# Nanobody mutants against the ribonuclease P protein component

The target was the ribonuclease P protein component from Hydrogenibacillus.

Target sequence: MAVERLRKSDDFARVIENGRSVADGRLVLYYLRRDDGGPVRIGFSVGKKVGKAVVRNYYKRVLREIARKIADRFPPGVDVVVIARPSIRGSDFWAVDASFRRLAVRARLAEAAALFPPPGGPDG

Starting nanobody, numbered sequentially along the chain: QVQLQESGGGLVQAGGSLRLSCAASGRTSILEAVGWFRQAPGKEREFVATVLLDLGIIVYADFVKGRFTLSRDNAKNMVYLQMNSLKPEDTAVYYCGAAKDVLAPTRPEAYDYWGQGTQVTVSS

Backbone model:
Amino acid sequence: MAVERLRKSDDFARVIENGRSVADGRLVLYYLRRDDGGPVRIGFSVGKKVGKAVVRNYYKRVLREIARKIADRFPPGVDVVVIARPSIRGSDFWAVDASFRRLAVRARLAEAAALFPPPGGPDG
Amino acid sequence: QVQLQESGGGLVQAGGSLRLSCAASGRTSILEAVGWFRQAPGKEREFVATVLLDLGIIVYADFVKGRFTLSRDNAKNMVYLQMNSLKPEDTAVYYCGAAKDVLAPTRPEAYDYWGQGTQVTVSS
């Protein structure tokens, strides 16, 4: 299933109003199931407290790359809004990747075995 | 400490308009959301609209979309609620709330600071 970008402000607001959330020190994930069985849609928001434009664009790119790797495991017809919290500042790719994957499992968007396979498993 | 003061309430005929203001003072840099809730007699506090300050995302309750507009003046630490096409059902005490995070911005339990409220009465 292809993953689409959620871009419109009204779509972000709808997910935040009607969805559920999980969070850690780096990220907040809002998620909402649609009743259409369509593509997974994921939007990203990085607030000004994270840093200047270069820093904010870096974390947007990091989050998009992680989503590209894991979102095919998500249920069809889900909208997800990923918010970078100020404490993401200074985190490397792997720290953000671990945060995103843990939160996706906690939200039941994917199974832990699918996102954290044992060494030498099906993809190892 | 954060203090919130609402103003702009009053009596208006159905179909009329009011503009509510919320002035925030004190350590406002710790705030991540400022929103409006309302409470009619014998009912629980109900979400109206909120802004996620750093992200610029505005969320409205479904019942007010197209009639109410939330705006802000960051330099003055002011948040406004323009209420148009008012109905008798909009009669309530309107409260400004502020939260230190964005985890559940439509739930009153997520808000850490509250104003004293301003009465809005819409006559038939």
């Amino acid at each position: 299933m292809a993953v689409e970008r959620l871009r419109k402000s009204d779509d972000f607001a709808r997910v935040i109003e009607n969805g559920r959330s999980v969070a850690d020190g780096r990220l907040v994930l809002y998620y909402l199931r649609r009743d259409d069985g369509g593509p997974v849609r994921i939007g990203f928001s990085v607030g000004k407290k994270v840093g200047k434009a270069v820093v904010r664009n870096y974390y947007k790119r990091v989050l998009r790359e992680i989503a590209r790797k894991i979102a095919d495991r998500f249920p069809p017809g889900v909208d997800v809004v990923v918010i970078a919290r100020p404490s993401i500042r200074g985190s490397d790719f792997w720290a953000v990747d671990a945060s995103f994957r843990r939160l996706a499992v906690r939200a039941r968007l994917a199974e832990a075995a699918a996102l954290f396979p044992p060494p030498g498993g099906p993809d190892g | 400490q954060v203090q919130l003061q609402e103003s702009g309430g009053g009596l208006v005929q159905a179909g009329g308009s009011l503009r509510l203001s919320c002035a925030a003072s004190g350590r406002t840099s710790i705030l991540e959301a400022v929103g409006w809730f309302r409470q009619a007699p014998g009912k629980e506090r109900e979400f109206v609209a909120t802004v996620l300050l750093d992200l610029g995302i505005i969320v409205y309750a479904d019942f007010v979309k197209g009639r109410f507009t939330l705006s802000r003046d960051n330099a003055k630490n002011m948040v406004y609620l323009q209420m148009n096409s008012l109905k008798p059902e909009d009669t309530a005490v309107y409260y400004c709330g502020a939260a230190k995070d964005v985890l559940a911005p439509t739930r009153p339990e997520a808000y850490d600071y509250w104003g004293q409220g301003t009465q809005v009465t819409v006559s038939s």

Every structure and binding outcome described here was computed rather than measured.

## Leu103His

Leu103, in the binder's CDR3, lay against target Val28 and hydrogen-bonded through the backbone to target Ser21 and Tyr30. Replacing it with histidine gave a predicted loss relative to the starting design. His103 bonded to target Ser21 and touched Ala23, while binder Asp101 gained a salt bridge to target Arg85. These apparently did not make up for losing the Val28 and Tyr30 contacts.

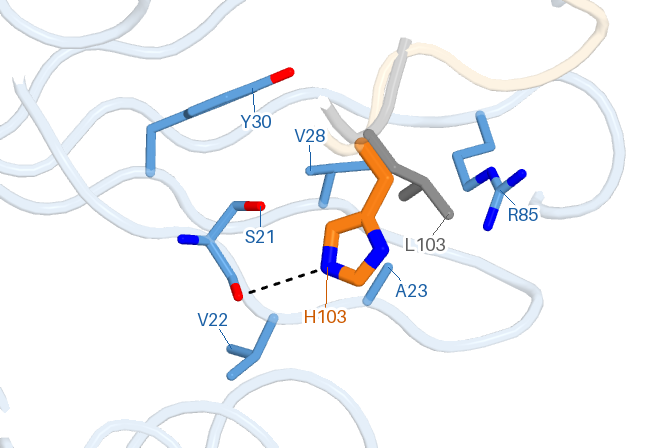
Leu103His near target Ser21, Ala23, Val28 and Tyr30, with the old side chain gray, the new one orange and target residues blue. Each close-up shows one of several predicted models, with close polar atoms joined by dashes; the text goes by what most predictions agree on, which may be fewer bonds.

## Ser29Asp

CDR1 residue Ser29 formed a backbone hydrogen bond with target Lys49. With aspartate there, computed binding was essentially unchanged, and the starting design was retained. The bond persisted, as expected for a main-chain interaction, and the new charge formed no salt bridge.

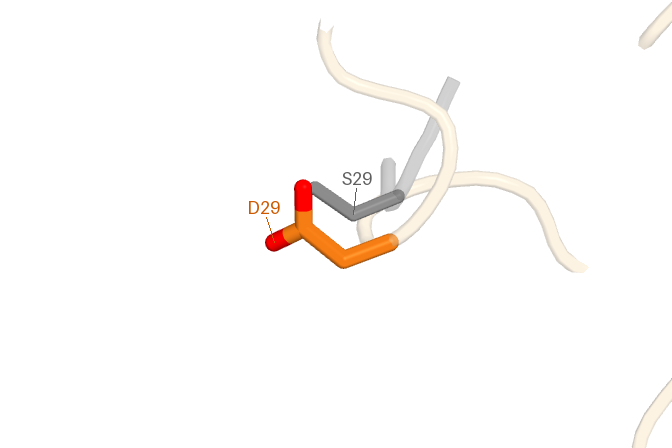
Ser29Asp, with no target residue near enough to be drawn.

## Ala99Lys and Arg107Ser

Neither Ala99 nor Arg107, both in CDR3, touched the target consistently. The double mutant produced a predicted gain and became the best design so far. The new residues also lacked steady contacts, but binder Ile57 now reached target Phe12 and Ala13, and binder Val102 met target Ile83. Binder Leu103 lost its backbone bonds. The effect was probably indirect, perhaps through loop shape, and could not be assigned to either mutation.

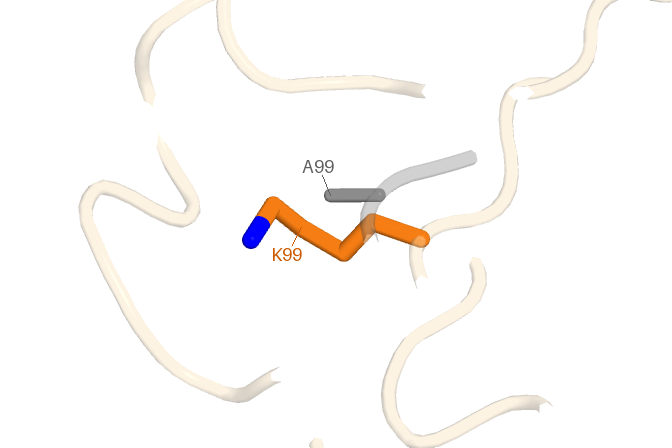
Ala99Lys, with no target residue within drawing range.

## Val102Ile and Leu103Ile

In CDR3, Val102 touched target Ile83 and made a backbone bond to Tyr30, while Leu103 rested on target Val28. Isoleucine at both positions left computed binding about level, and the mutant was not kept. Ile102 added target Val28 to its contacts as Ile103 shifted to Ala23, suggesting that hydrophobic packing was merely redistributed.

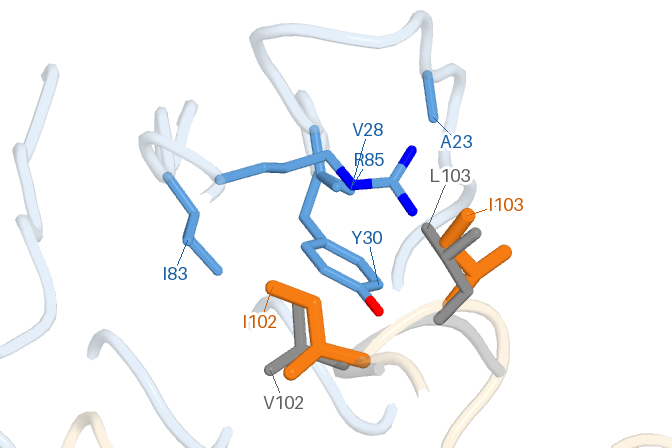
Val102Ile and Leu103Ile beside target Ala23, Val28, Tyr30 and Ile83.

## Pro105Val

Pro105 of CDR3 sat against target Ile16. Computed binding went up with valine, making this the best design so far. Val105 only grazed target Ile16 and Tyr30, but neighboring Thr106 gained contact with target Glu17. Removing proline frees the backbone and restores an amide hydrogen, which may have let the loop settle more favorably.

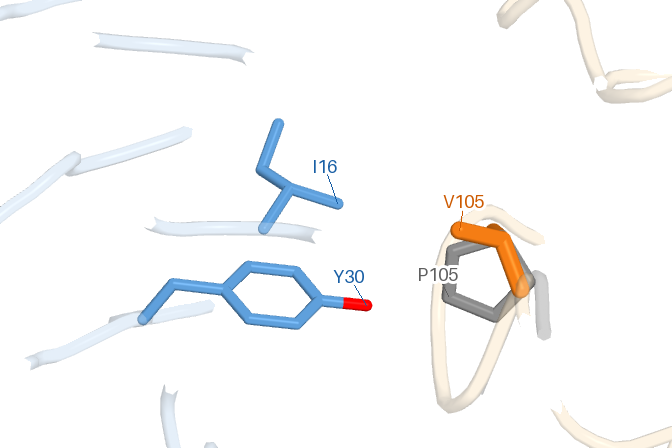
Pro105Val next to target Ile16 and Tyr30.

## Ser29Asp and Leu103His

These mutations were next combined in the best design so far, where Ser29 still bonded to target Lys49 and Leu103 contacted target Ala23 and Val28. The result was a predicted gain, and both were carried forward.

Asp29 kept the backbone bond. His103 hydrogen-bonded to target Ser21 and lay along Ser21, Val22, Ala23 and Val28, a surface suited to a flat ring with polar nitrogens. Binder Glu32 gained packing against target Lys49, and binder Val105 a backbone bond to target Tyr30. Neither mutation had helped alone in the starting design, so the gain may have depended on their pairing or on the intervening CDR3 changes.

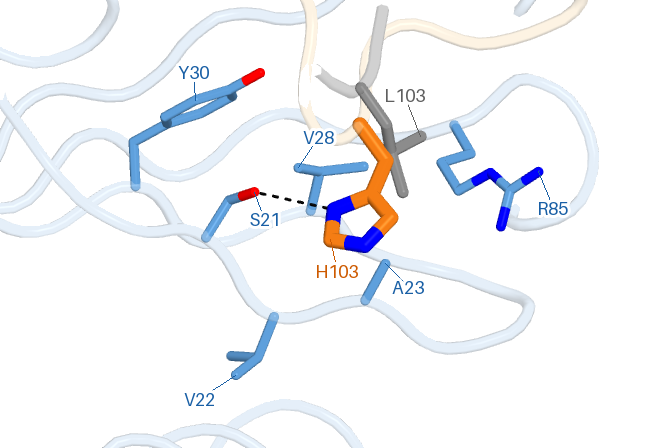
Leu103His alongside target Ser21, Val22, Ala23 and Val28.

## Leu31Ala and Ile57Val

Leu31 in CDR1 had a backbone bond to target Lys49, and Ile57 in CDR2 covered target Phe12 and Ile16. Shortening both lowered computed binding, so the mutant was dropped. Ala31 made only marginal contact with Lys49, and Val57 touched target Ala13 in place of the larger hydrophobic residues. Either change could have been responsible.

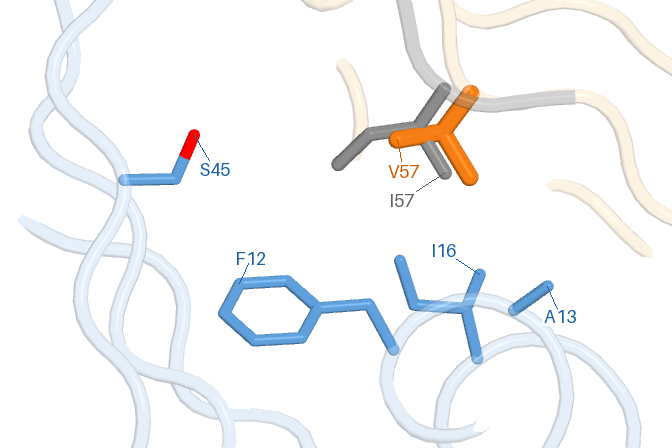
Ile57Val near target Phe12, Ala13 and Ile16.

## Ile58Met and Val105Ile

CDR2 residue Ile58 brushed target Ala13, while Val105 made a backbone bond to target Tyr30. This pair gave a predicted loss and was set aside. Met58 remained peripheral, and Ile105 kept the bond while adding contact with target Ile16. The contacts did not explain the loss.

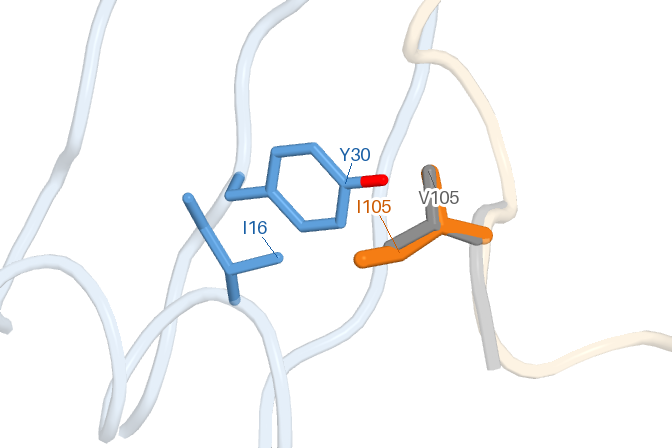
Val105Ile beside target Ile16 and Tyr30.

## Leu52Pro and Ile57Phe

Leu52 in CDR2 lightly touched target Ile16 and Ile83, and Ile57 lay on target Phe12 and Ile16. Computed binding fell sharply in this mutant, which was discarded. Phe57 retained the isoleucine's partners, but Pro52 had no steady contact and binder Leu55 lost target Ser45. Proline may have distorted CDR2, although the bulkier aromatic ring could also have contributed.

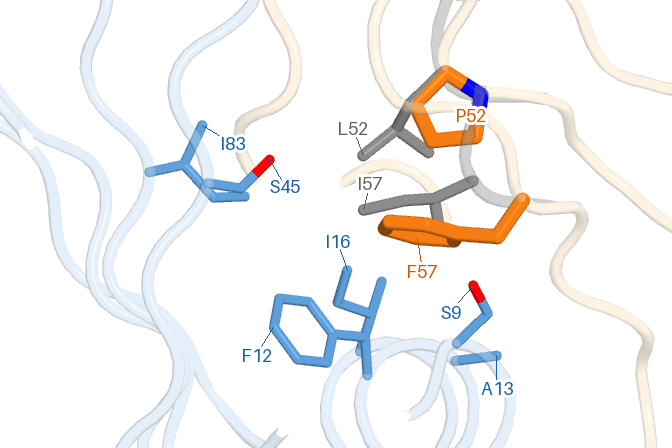
Leu52Pro and Ile57Phe with target Phe12, Ile16, Ser45 and Ile83.

## Asp29Lys and Ile57Val

Here the charge was reversed at Asp29, which bonded to target Lys49, and Ile57 was shortened where it met target Phe12 and Ile16. A predicted loss followed, leaving the best design so far in place. Lys29 preserved the backbone bond, while Val57 again traded its partners for target Ala13. The recurrence suggested that isoleucine's reach mattered, though placing a positive charge near Lys49 may also have hurt.

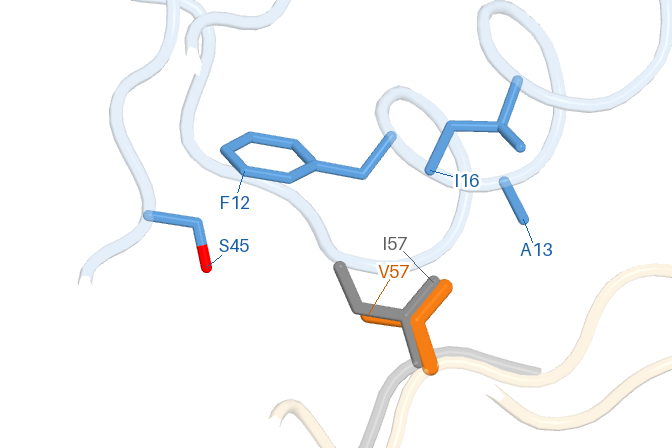
Ile57Val facing target Phe12, Ala13 and Ile16.

## His103Leu and Ala104Val

His103 spanned target Ser21 to Ala23 and Val28, and its CDR3 neighbor Ala104 made backbone bonds to target Ser21 and Tyr30. Computed binding went down with leucine and valine, and neither was kept. Leu103 touched only Ala23 and Val28, Val104 bonded only to Tyr30, and binder Val105 lost its Tyr30 bond. A thinner hydrogen-bond network was the likely cause.

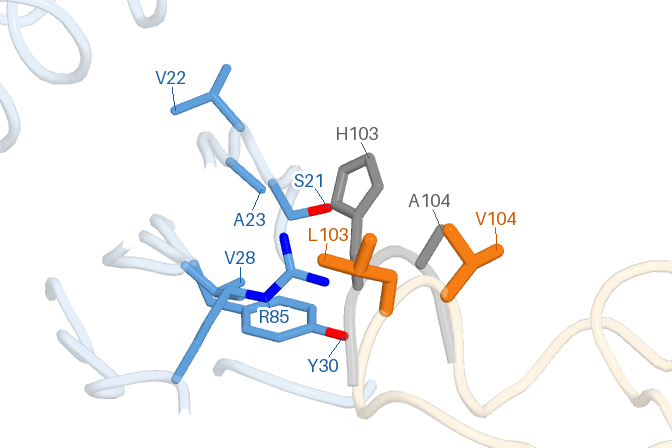
His103Leu and Ala104Val near target Ser21, Ala23, Val28 and Tyr30.

## Asp54Ala and Leu55Phe

In CDR2, Asp54 nestled against target Gly47, Lys48 and Lys49, hydrogen-bonding to the lysines' backbone. Leu55 contacted target Ser45, Val46 and Ile83. The mutant showed a large predicted loss and was rejected. Phe55 kept those contacts and added Gly47, whereas Ala54 scarcely reached the target. Loss of the carboxylate, a good acceptor for backbone amides, was a plausible cause, although it was not isolated.

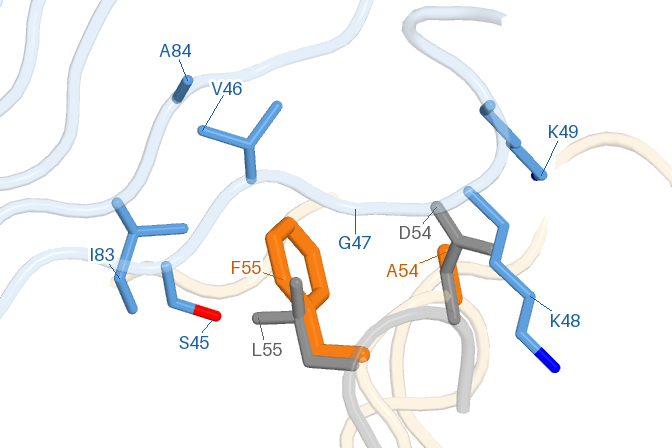
Asp54Ala and Leu55Phe against target Ser45 through Lys49 and Ile83.

## Leu52Ile and Asp54Asn

Both mutations were conservative, altering Leu52 at the edge of target Ile16 and Ile83, and Asp54 against target Gly47 to Lys49. Computed binding dropped steeply, and the pair was not adopted. Ile52 made firmer contact with Ile16, but Asn54 touched only Lys49 and lacked the hydrogen bonds. Together with the alanine mutant, this suggested that the lysine-bearing site favored a negative charge, and that similar size was not enough.

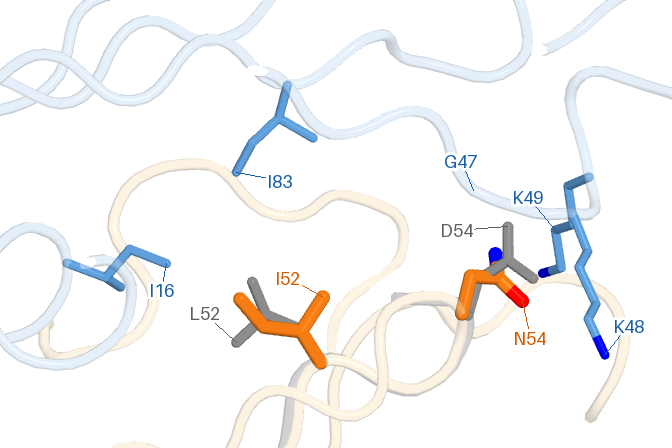
Leu52Ile and Asp54Asn with target Ile16, Gly47, Lys48, Lys49 and Ile83.

## Val59Tyr and Thr106Asn

Val59 of CDR2 fitted against target Ala13, Ile16 and Glu17, while Thr106 of CDR3 skimmed Ile16 and Glu17. The predicted loss was large, and the mutant was dropped. Its placement on the target was too uncertain to assign contacts. Tyrosine may have been too bulky for this helix face, though Asn106 could not be excluded as a cause.

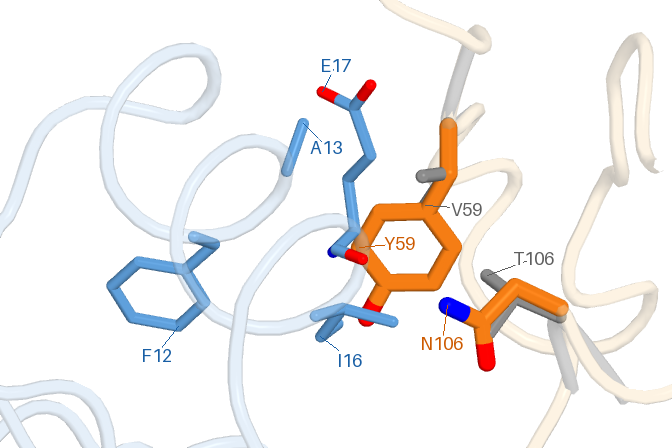
Val59Tyr and Thr106Asn, superimposed on the earlier design's pose, near target Ala13, Ile16 and Glu17.

## Leu52Asn and Val59Leu

Leu52, lightly touching target Ile16 and Ile83, was made polar, and Val59, against target Ala13, Ile16 and Glu17, was lengthened. Computed binding went far down, so neither mutation was retained. No reliable binding arrangement emerged. An amide beside hydrophobic residues, crowding at the helix, or both could have been responsible.

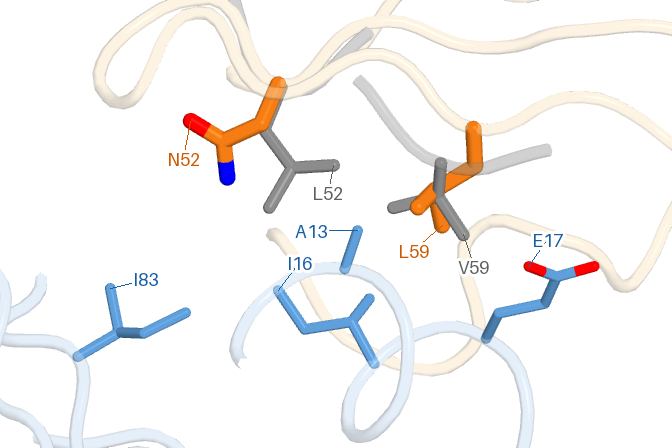
Leu52Asn and Val59Leu near target Ala13, Ile16, Glu17 and Ile83.

## Leu55Pro and Ile58Leu

Leu55 covered target Ser45, Val46 and Ile83, whereas Ile58 only brushed target Ala13. This mutant registered a predicted loss and was not carried forward. Leu58 stayed peripheral, and Pro55 kept just a faint contact with Ser45. Binder Glu32 and Asp54 lost packing against target Lys49, and the Glu32 salt bridge disappeared. Proline probably removed hydrophobic cover and disturbed its surroundings.

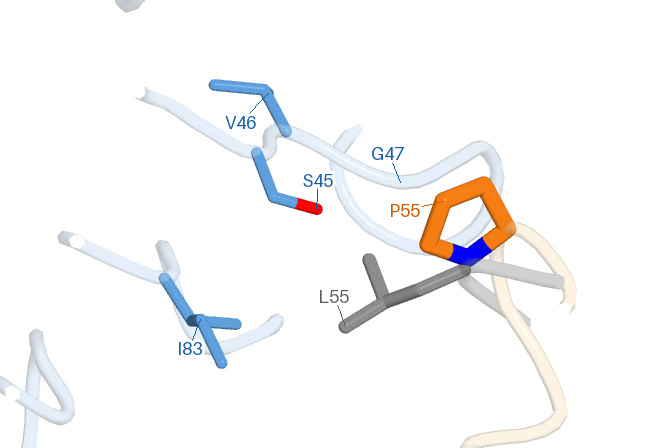
Leu55Pro beside target Ser45, Val46, Gly47 and Ile83.

## His103Leu and Ala104Gly

His103, bonded to target Ser21, was returned to leucine, and Ala104, bonded to target Ser21 and Tyr30, lost its methyl group. Computed binding declined, and the best design so far stood. As in the Ala104Val mutant, the Ser21 bonds vanished, along with the bond from binder Val105 to target Tyr30. The shared pattern pointed toward the loss of histidine, although position 104 had changed both times.

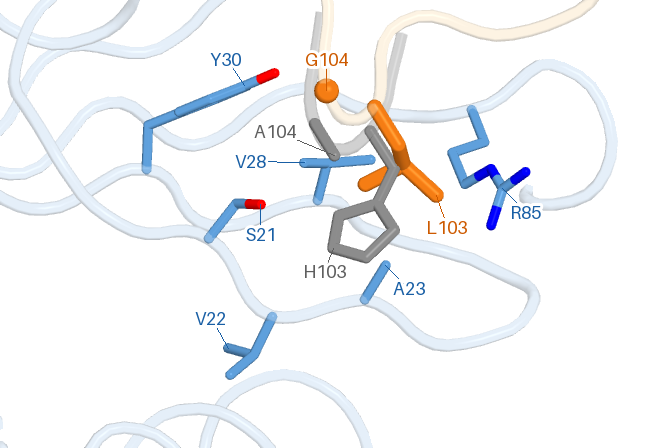
His103Leu and Ala104Gly near target Ser21, Ala23, Val28 and Tyr30.

## Val59Trp and Val102Ile

Val59 sat on target Ala13, Ile16 and Glu17, and Val102 engaged target Tyr30 and Ile83. Enlarging both caused a large predicted loss, and the mutant was discarded. The complex could not be modelled with confidence. Because Ile102 had been tolerated in an earlier pairing, crowding by tryptophan was the likelier explanation.

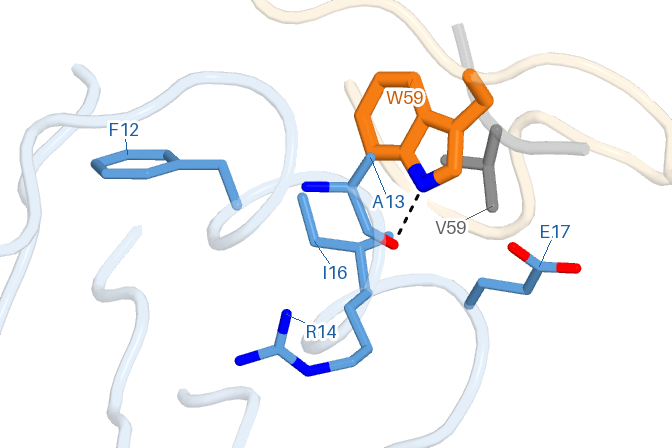
Val59Trp near target Phe12, Ala13, Ile16 and Glu17.

## The final design and what the target favors

The best design overall carried Ser29Asp, Ala99Lys, Leu103His, Pro105Val and Arg107Ser. It showed a large predicted gain over the starting nanobody, with a confidently modelled interface.

Final sequence: QVQLQESGGGLVQAGGSLRLSCAASGRTDILEAVGWFRQAPGKEREFVATVLLDLGIIVYADFVKGRFTLSRDNAKNMVYLQMNSLKPEDTAVYYCGAKKDVHAVTSPEAYDYWGQGTQVTVSS

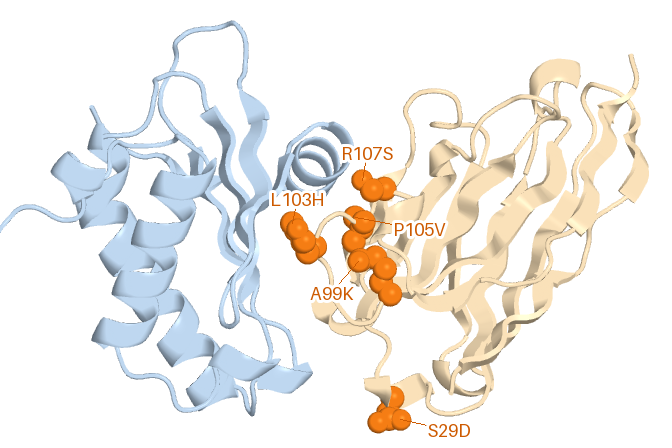
The final complex, with the target pale blue, the binder pale orange and side chains that differ from the start as orange spheres.

At target Gly47 to Lys49, the predictions favored acidic partners: binder Asp54 for backbone hydrogen bonds and Glu32 for a salt bridge, supported by backbone bonds from positions 29 and 31. Around target Phe12, Ala13, Ile16 and Ile83, they favored closely fitting aliphatic residues, namely binder Leu52, Leu55, Ile57, Val59 and Val102. Along target Ser21 to Ala23, Val28 and Tyr30, they favored binder His103 in the revised CDR3, with Val102, Ala104 and Val105 making backbone bonds. Valine was preferred to proline at binder position 105.

The predictions argued against neutralizing binder Asp54, enlarging Val59, shortening Ile57, replacing Leu52 or putting proline in CDR2. Each of these warnings came from paired mutations, so the individual contributions remained inferences.